Redesigning a minibinder against a plant BTB/POZ domain-containing protein

The surface covered by the binder lies near the C-terminal end of the target sequence, where helices and adjoining loops present a mixture of aromatic, aliphatic and charged side chains. The target is a BTB/POZ domain-containing protein from flowering plants (Mesangiospermae), possibly represented here by a single domain. The binder has 78 residues and meets it with two helices.

Target sequence: MLDEAIHADLTIITADGTLKAHKAVLSATSPAFQASYHDSSEVKESSTIHIEEMSQESCTALLSYMYGTIKPGDFWKHRLALLGAANKYDIGDLKDACEESLLEDLNSGNVLERLNEAWLYQLQKLKKGCFTFLFDFGKIYDVREEINTFFRHADRDLMLEMFQEVLTIWK

Starting binder sequence: HSSEERRLARIEAKLEERRRLLRRMMESFVRDNRSSSEDDEEADPSGEDDNEELAALLIAFLELYAEEKFLRRLRRRQ

Computed backbone of the complex, before any changes:
Amino acid sequence: MLDEAIHADLTIITADGTLKAHKAVLSATSPAFQASYHDSSEVKESSTIHIEEMSQESCTALLSYMYGTIKPGDFWKHRLALLGAANKYDIGDLKDACEESLLEDLNSGNVLERLNEAWLYQLQKLKKGCFTFLFDFGKIYDVREEINTFFRHADRDLMLEMFQEVLTIWK
Amino acid sequence: HSSEERRLARIEAKLEERRRLLRRMMESFVRDNRSSSEDDEEADPSGEDDNEELAALLIAFLELYAEEKFLRRLRRRQ
Repeated sequence: MLDEAIHADLTIITADGTLKAHKAVLSATSPAFQASYHDSSEVKESSTIHIEEMSQESCTALLSYMYGTIKPGDFWKHRLALLGAANKYDIGDLKDACEESLLEDLNSGNVLERLNEAWLYQLQKLKKGCFTFLFDFGKIYDVREEINTFFRHADRDLMLEMFQEVLTIWK
Repeated sequence: HSSEERRLARIEAKLEERRRLLRRMMESFVRDNRSSSEDDEEADPSGEDDNEELAALLIAFLELYAEEKFLRRLRRRQ
């Protein structure tokens, strides 16, 4: 179908490479980019943007999403990077898709990382799913050492929210 | 069967006593930290030492909650 480089007017600098893209596609899928072009002539005239928090591979997955060509395997592999980008660029449907995907494979090995992601990006469904997992019978013993380290470094507001949830569940 | 029921009742009473204690401690923490959070305009996000006692408290609750759920499942089978 359409080659992403044909008539490209934007260069994206990533952590380990560059990509070519079309401003119109980014504006169509991202209110943050749409607002930038509308509000600032300097951004509108710029031919280069920096997404240096993403690898070239993960940024390719982001572009594939924006162009409507992303494959399920690439989505799955890059879910966390795509979640960060969706939050940064205000791509609500991608943010929701990432959240639902992260809920589907919760386990003892990832639940704490995912709770931190849910707190950072204000993902209410994922946060509640992580609490439900941790409050399930016996699960706290599976992550005993990890959860102690996690809580020592957790944001104090997250700790407060967990205490409030505990008080609600266990009357 | 009567001896087993008395043993389970004692375990449940002990857990209930610990639950009430932990609940009071958590309620005090929520009250104290809600006030502190509202007054602290330049909060230090790296308060690791402040979280250790809170982490121990939350972990103690989650373990006790799991024990209570286990005991409820045992009673249903009897």

All structures and effects on binding described here are computed rather than measured. Each trial alters the baseline, meaning the best design so far, and is compared with it. Mutations are always in the binder, and every residue numbered above 78 belongs to the target.

1. The mutation p.Arg19Met replaces a helix 1 arginine that lies against the target's Trp170. The binder with this mutation is predicted to match the baseline, so Arg19 stays. Methionine also reaches Trp170, as the binder's Arg23 now does, but Leu64 and Tyr65 lose their packing on that ring and Glu68 loses its hydrogen bond. The contacts appear to be redistributed without net benefit.

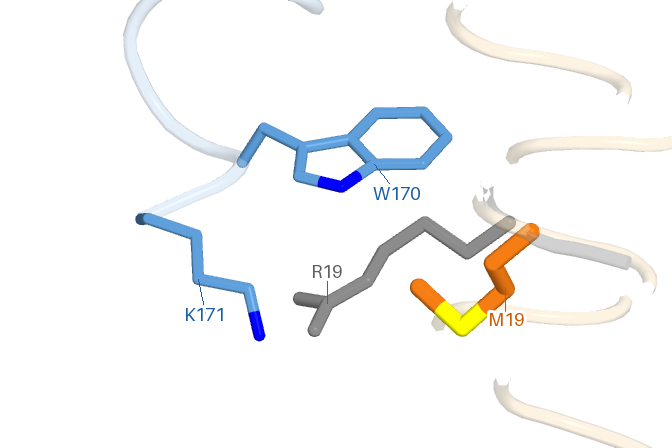
The p.Arg19Met site with target Trp170 and Lys171, showing the old side chain in gray, the new one in orange and target residues in blue. Here and below, any dashes link polar atoms that lie close in one sampled model; the text follows the consensus of the predictions, so the two can differ.

2. The pair p.Ser37Phe/p.Glu48Ser changes a loop serine with no stable target contact and a helix 2 glutamate that touches and hydrogen-bonds to the target's His153. Modelled in complex with the target, the variant is seemingly no different as a binder and is set aside. Phe37 only grazes Asp157, and Ser48 has no lasting partner. The His153 contact may be dispensable, although neither mutation is tested alone.

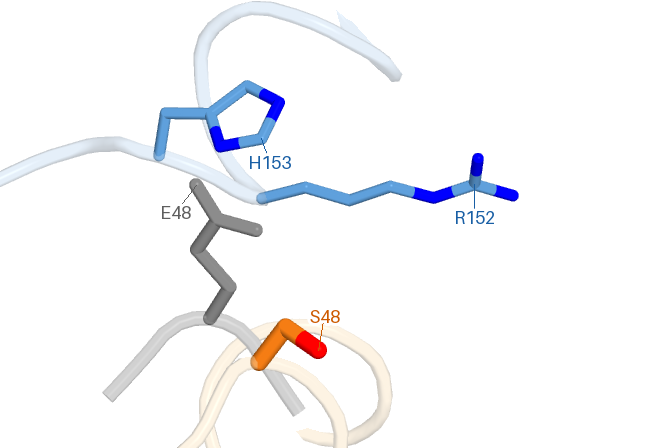
The p.Glu48Ser site with target Arg152 and His153.

3. In helix 2, p.Ala55Tyr replaces a methyl group that rests on the target's Phe151. Swapping in tyrosine is expected to leave a weaker binder, and alanine is retained. The new side chain cannot be placed with confidence, so its contacts offer no explanation. A lack of room for the ring is one possibility.

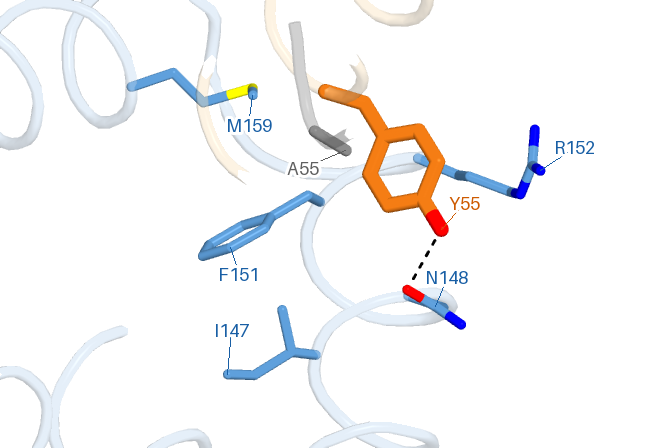
The p.Ala55Tyr site with target Ile147, Asn148, Phe151, Arg152 and Met159.

4. The mutation p.Glu52Lys reverses the charge of a helix 2 residue lying against the target's Arg152. The variant's affinity is estimated to be close to that of the baseline, which stands. Lysine still touches Arg152 despite bringing like charges together, suggesting that charge at this position matters little.

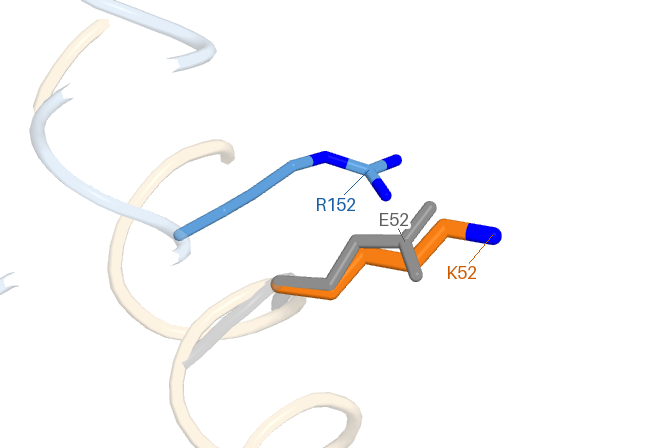
The p.Glu52Lys site with target Arg152.

5. Farther along helix 2, p.Ala66Asn alters a residue that only brushes the target's Phe137, Gly138, Ile140 and Tyr141. The predicted grip on the target tightens, and Asn66 enters the baseline. Asparagine settles against Phe137 and Tyr141 and hydrogen-bonds to the backbone of Gly138. Its amide probably helps by filling spare room while satisfying a polar group in the target loop. Elsewhere, the binder's Arg19 gains a hydrogen bond to the Lys171 backbone, and Glu52 leaves Arg152.

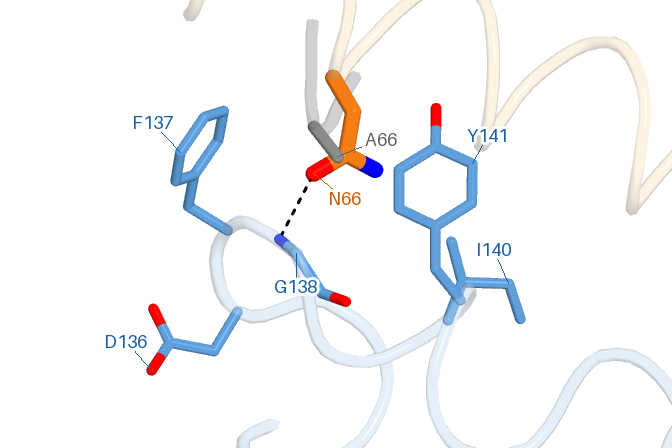
The p.Ala66Asn site with target Asp136, Phe137, Gly138, Ile140 and Tyr141.

6. The mutation p.Lys69Val shortens a helix 2 side chain that leans on the target's Phe137. The binder with valine is computed to equal the baseline, so Lys69 remains. Valine keeps the Phe137 contact, which suggests that either its branched hydrocarbon or the methylene groups of lysine can serve this ring.

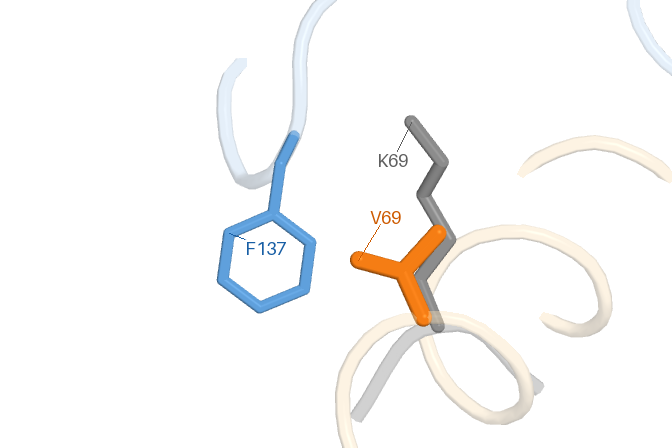
The p.Lys69Val site with target Phe137.

7. With p.Ala55Leu, an aliphatic side chain replaces the helix 2 alanine facing the target's Phe151. The modelled variant appears to be a weaker binder and is dropped. Leucine reaches both Phe151 and Asn148, but the binder's Ile59, one turn away, trades Ile147 and Phe151 for Ile140 and Arg144. Taken with the tyrosine result, this suggests that bulk at position 55 disturbs the surrounding fit.

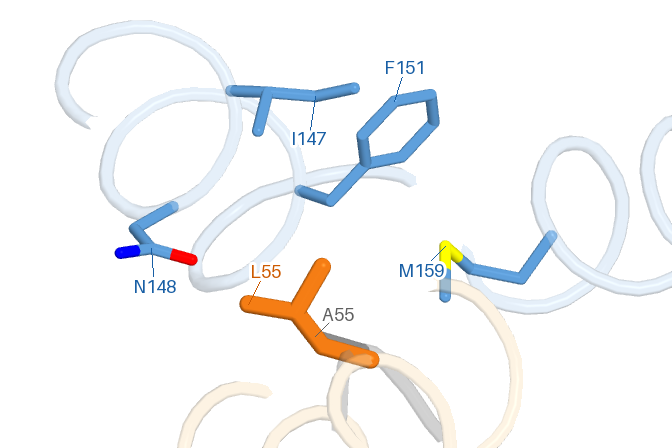
The p.Ala55Leu site with target Ile147, Asn148, Phe151 and Met159.

8. The mutation p.Leu54Met changes a helix 2 leucine seated on the target's Met159 and Phe163. Swapping in methionine is predicted to give a stronger binder, and Met54 is carried forward. It keeps both partners and adds Leu160. The longer, unbranched side chain probably follows this hydrophobic surface more closely than leucine can.

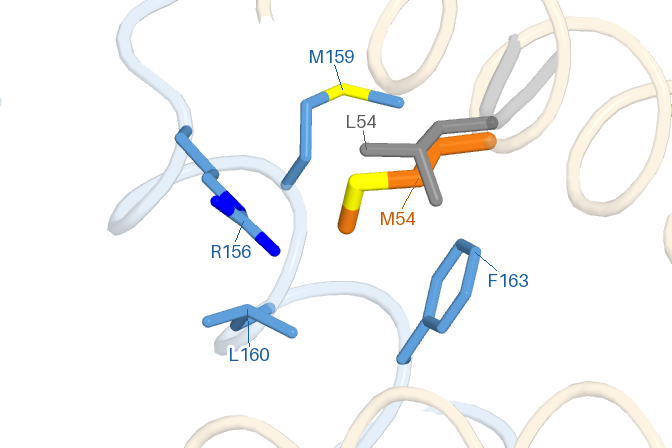
The p.Leu54Met site with target Arg156, Met159, Leu160 and Phe163.

9. In p.Glu68Leu, the residue replaced is a helix 2 glutamate that both lies against the target's Trp170 and hydrogen-bonds to it. The estimated affinity is near that of the baseline, and Glu68 is kept. Leucine preserves the packing without the hydrogen bond, so that bond may contribute little, or nonpolar contact may compensate for it.

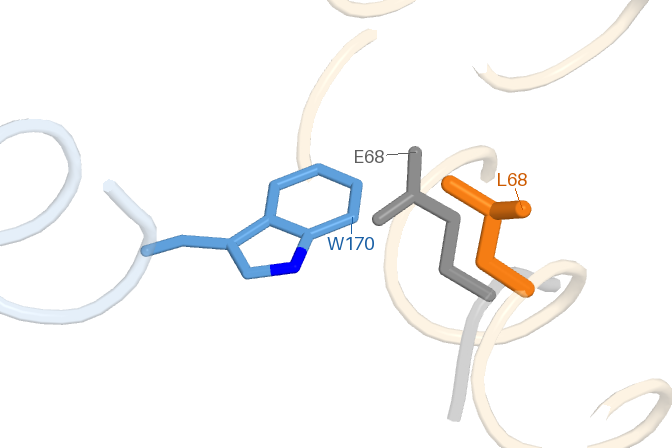
The p.Glu68Leu site with target Trp170.

10. The mutation p.Leu64Met alters another helix 2 residue in contact with the target's Trp170. The computed grip loosens, so Leu64 stays. Methionine hardly reaches the ring, and the binder's Asn51 and Ile59 lose their packing on Arg152 and Asn148, respectively. Leucine's shape seems to fit better here, although its Trp170 contact disappears in trial 1 without a net penalty and may be only part of the explanation.

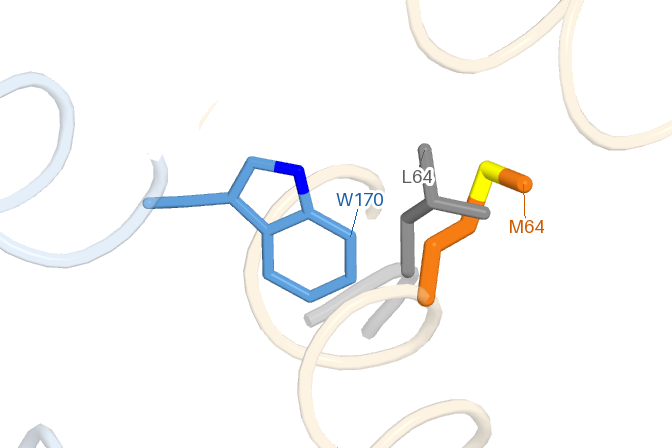
The p.Leu64Met site with target Trp170.

11. In helix 1, p.Met26Leu replaces a methionine spanning the target's Phe163, Val166 and Leu167. The binder with leucine is predicted to underperform the baseline by a wide margin, and Met26 is retained. Leucine touches Phe163 and Leu167 but misses Val166, while the binder's Ile59 loses Asn148. Shorter reach and branching may both spoil the fit. The Val166 contact alone is unlikely to explain so large an effect, since methionine does not make it in every model.

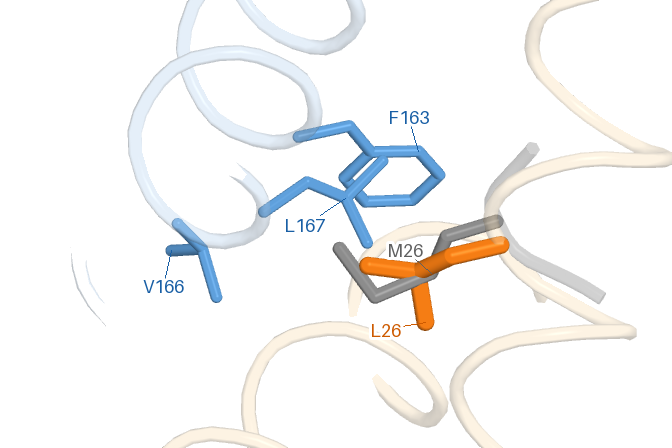
The p.Met26Leu site with target Phe163, Val166 and Leu167.

12. The mutation p.Val30Ile adds one carbon to a helix 1 residue resting on the target's Phe163 and Gln164. Modelled with the target, the variant is seemingly a stronger binder and becomes the baseline. Isoleucine has the same partners. Elsewhere, the binder's Phe61 gains contact with Leu167 as Glu27 loses it, and Glu68 gives up its hydrogen bond to Trp170. Snugger hydrophobic packing is a plausible cause, though the contacts at position 30 do not establish it.

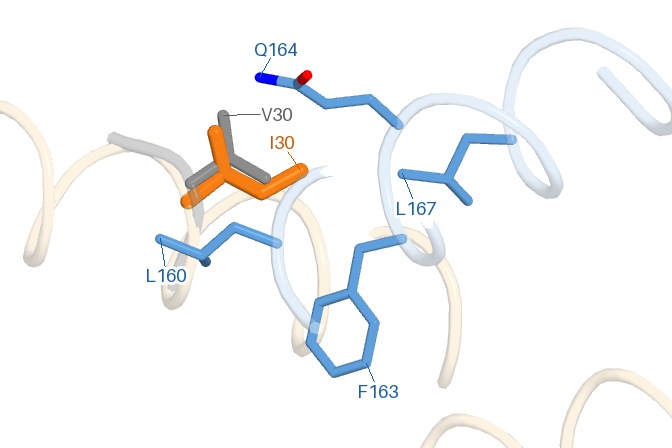
The p.Val30Ile site with target Leu160, Phe163, Gln164 and Leu167.

13. With p.Met54Asp, a carboxylate replaces the helix 2 side chain covering the target's Met159, Leu160 and Phe163. Introducing aspartate is expected to weaken binding, so Met54 remains. Aspartate merely skims Met159 and Phe163, and the binder's Asp50 loses its packing and salt bridge with Arg156. A short, charged group probably leaves this hydrophobic patch poorly covered and is costly to withdraw from water.

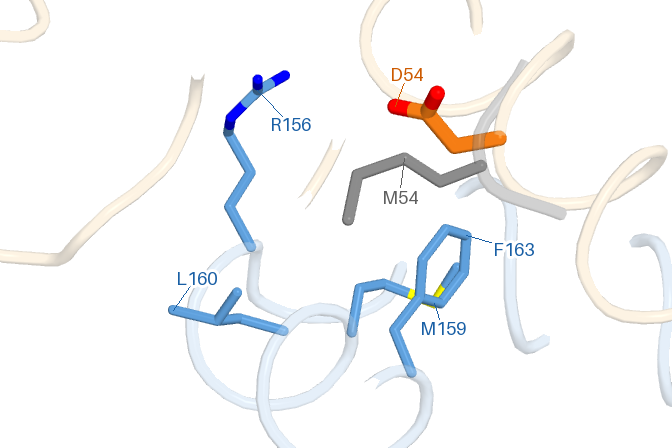
The p.Met54Asp site with target Arg156, Met159, Leu160 and Phe163.

14. The pair p.Asn51Arg/p.Leu58Phe changes two helix 2 residues. Asn51 touches the target's Arg152 and hydrogen-bonds to the backbone of Phe151, Arg152 and Ala154, while Leu58 sits among Phe151, Met162, Phe163 and Val166. The variant's affinity is estimated to be higher than that of the baseline, and both mutations are adopted. Arg51 keeps the backbone bonds to Phe151 and Ala154 and lies along Phe151, Arg152 and Met159, although it approaches the like charge of Arg156. Phe58 adds Ile147 to leucine's partners, and the binder's Met54 now reaches Phe151 as Ile59 leaves it. The larger side chains may fill this region more completely, but neither can be credited separately.

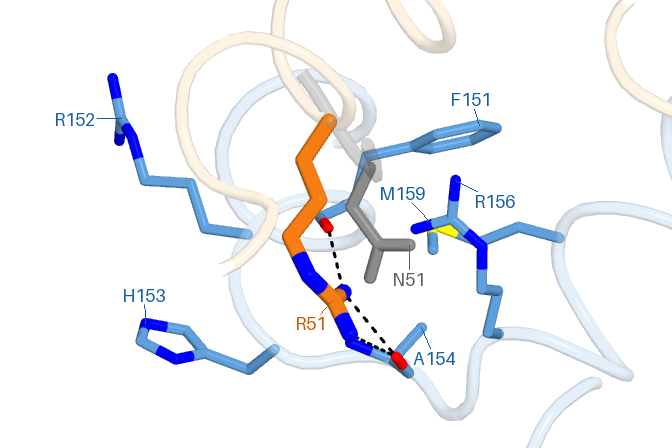
The p.Asn51Arg site with target Phe151, Arg152, His153, Ala154, Arg156 and Met159.

15. The mutation p.Ala55Gly removes the helix 2 methyl group that meets the target's Phe151. The predicted grip neither tightens nor loosens, and Ala55 stays. Glycine makes only glancing contact with Ile147, Asn148 and Phe151, while the binder's Glu52 gains a salt bridge to Arg152. Considered alongside tyrosine and leucine, this suggests that smallness matters more here than the methyl contact itself.

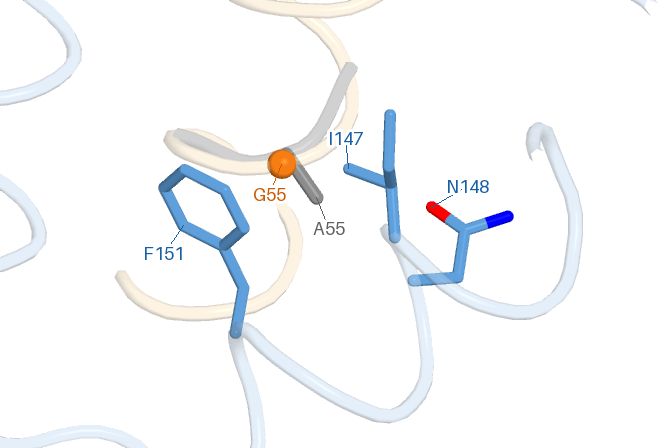
The p.Ala55Gly site with target Ile147, Asn148 and Phe151.

16. In helix 1, p.Arg23Lys replaces an arginine that hydrogen-bonds to the target backbone at Leu167 and Trp170 and rests against Leu167 and Lys171. The binder with lysine is computed to match the baseline, so Arg23 is kept. Lysine retains only the packing on Leu167, while the binder's Met26 regains Val166. The hydrogen bonds seem either to add little or to be offset by this repacking.

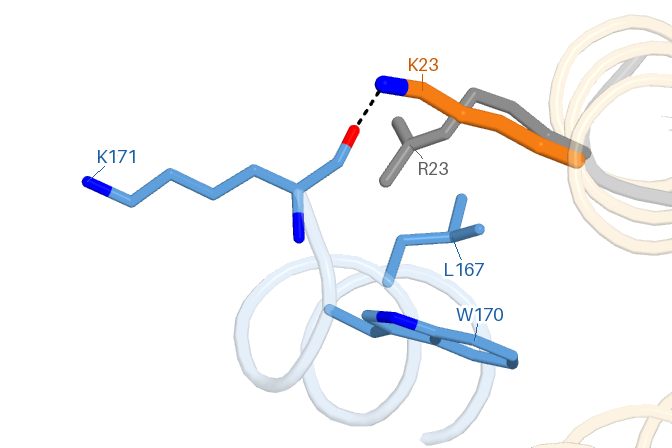
The p.Arg23Lys site with target Leu167, Trp170 and Lys171.

17. The mutation p.Ser35Glu places a charge at a binder loop position with no persistent target contact. In the modelled complex, the variant seems no different as a binder, and the baseline stands. Glutamate likewise finds no partner, which probably explains the result. The binder's Asn33 loses its packing on Arg156 at no evident cost.

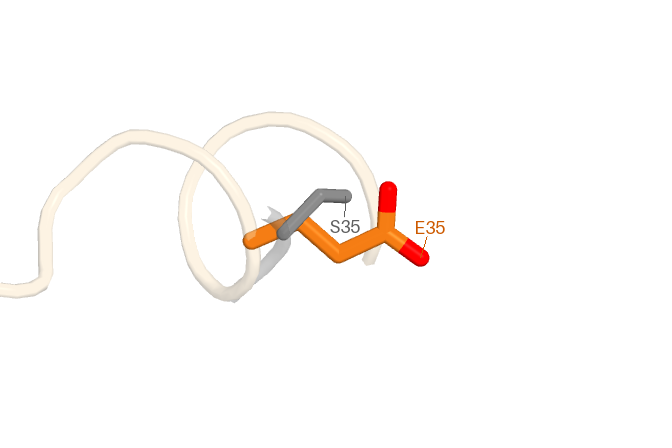
The p.Ser35Glu site, with no target residue near enough to be drawn.

The best design overall is the baseline reached in trial 14, carrying p.Val30Ile/p.Asn51Arg/p.Leu54Met/p.Leu58Phe/p.Ala66Asn. It is predicted to bind far better than the starting design, and its interface is modelled with confidence.

Final binder sequence: HSSEERRLARIEAKLEERRRLLRRMMESFIRDNRSSSEDDEEADPSGEDDREEMAALFIAFLELYNEEKFLRRLRRRQ

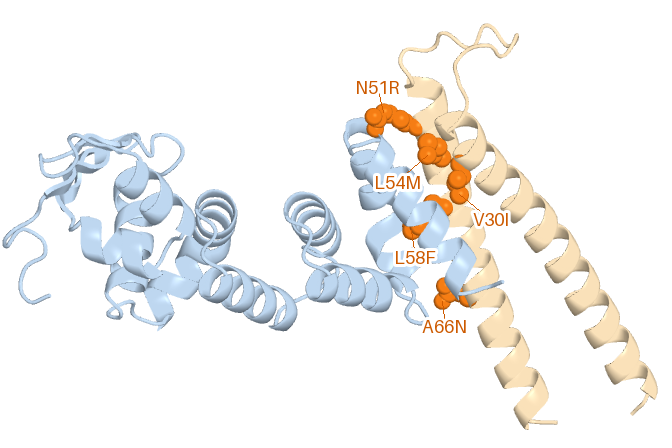
The whole final complex, with the target in pale blue, the binder in pale orange and side chains that differ from the start as orange spheres.

The predictions favor close hydrophobic coverage of the target surface running from Ile147 and Phe151 through Met159 and Phe163 to Leu167 and Trp170. On the binder, this means methionine at 26 and 54, isoleucine at 30 and leucine at 64, with Phe58 and Arg51 supported only as a pair. Phe29, Leu57, Ile59, Phe61, Leu62 and Tyr65 also line the modelled interface but are untested. Shape appears to count as much as hydrophobicity, since methionine is preferred to leucine at 26 and 54 and the reverse holds at 64.

Around this core, the predictions favor asparagine at binder position 66, where it combines aromatic packing with a hydrogen bond to the target backbone. Asp50 and Glu63, also untested, form salt bridges to the target's Arg156 and Arg144. The substitutions tried at binder positions 19, 23, 48, 52, 68 and 69, and in the loop, make little predicted difference. The changes to avoid are bulk at 55, where alanine or glycine suffices, a short acidic side chain at 54, methionine at 64 and, above all, leucine at 26.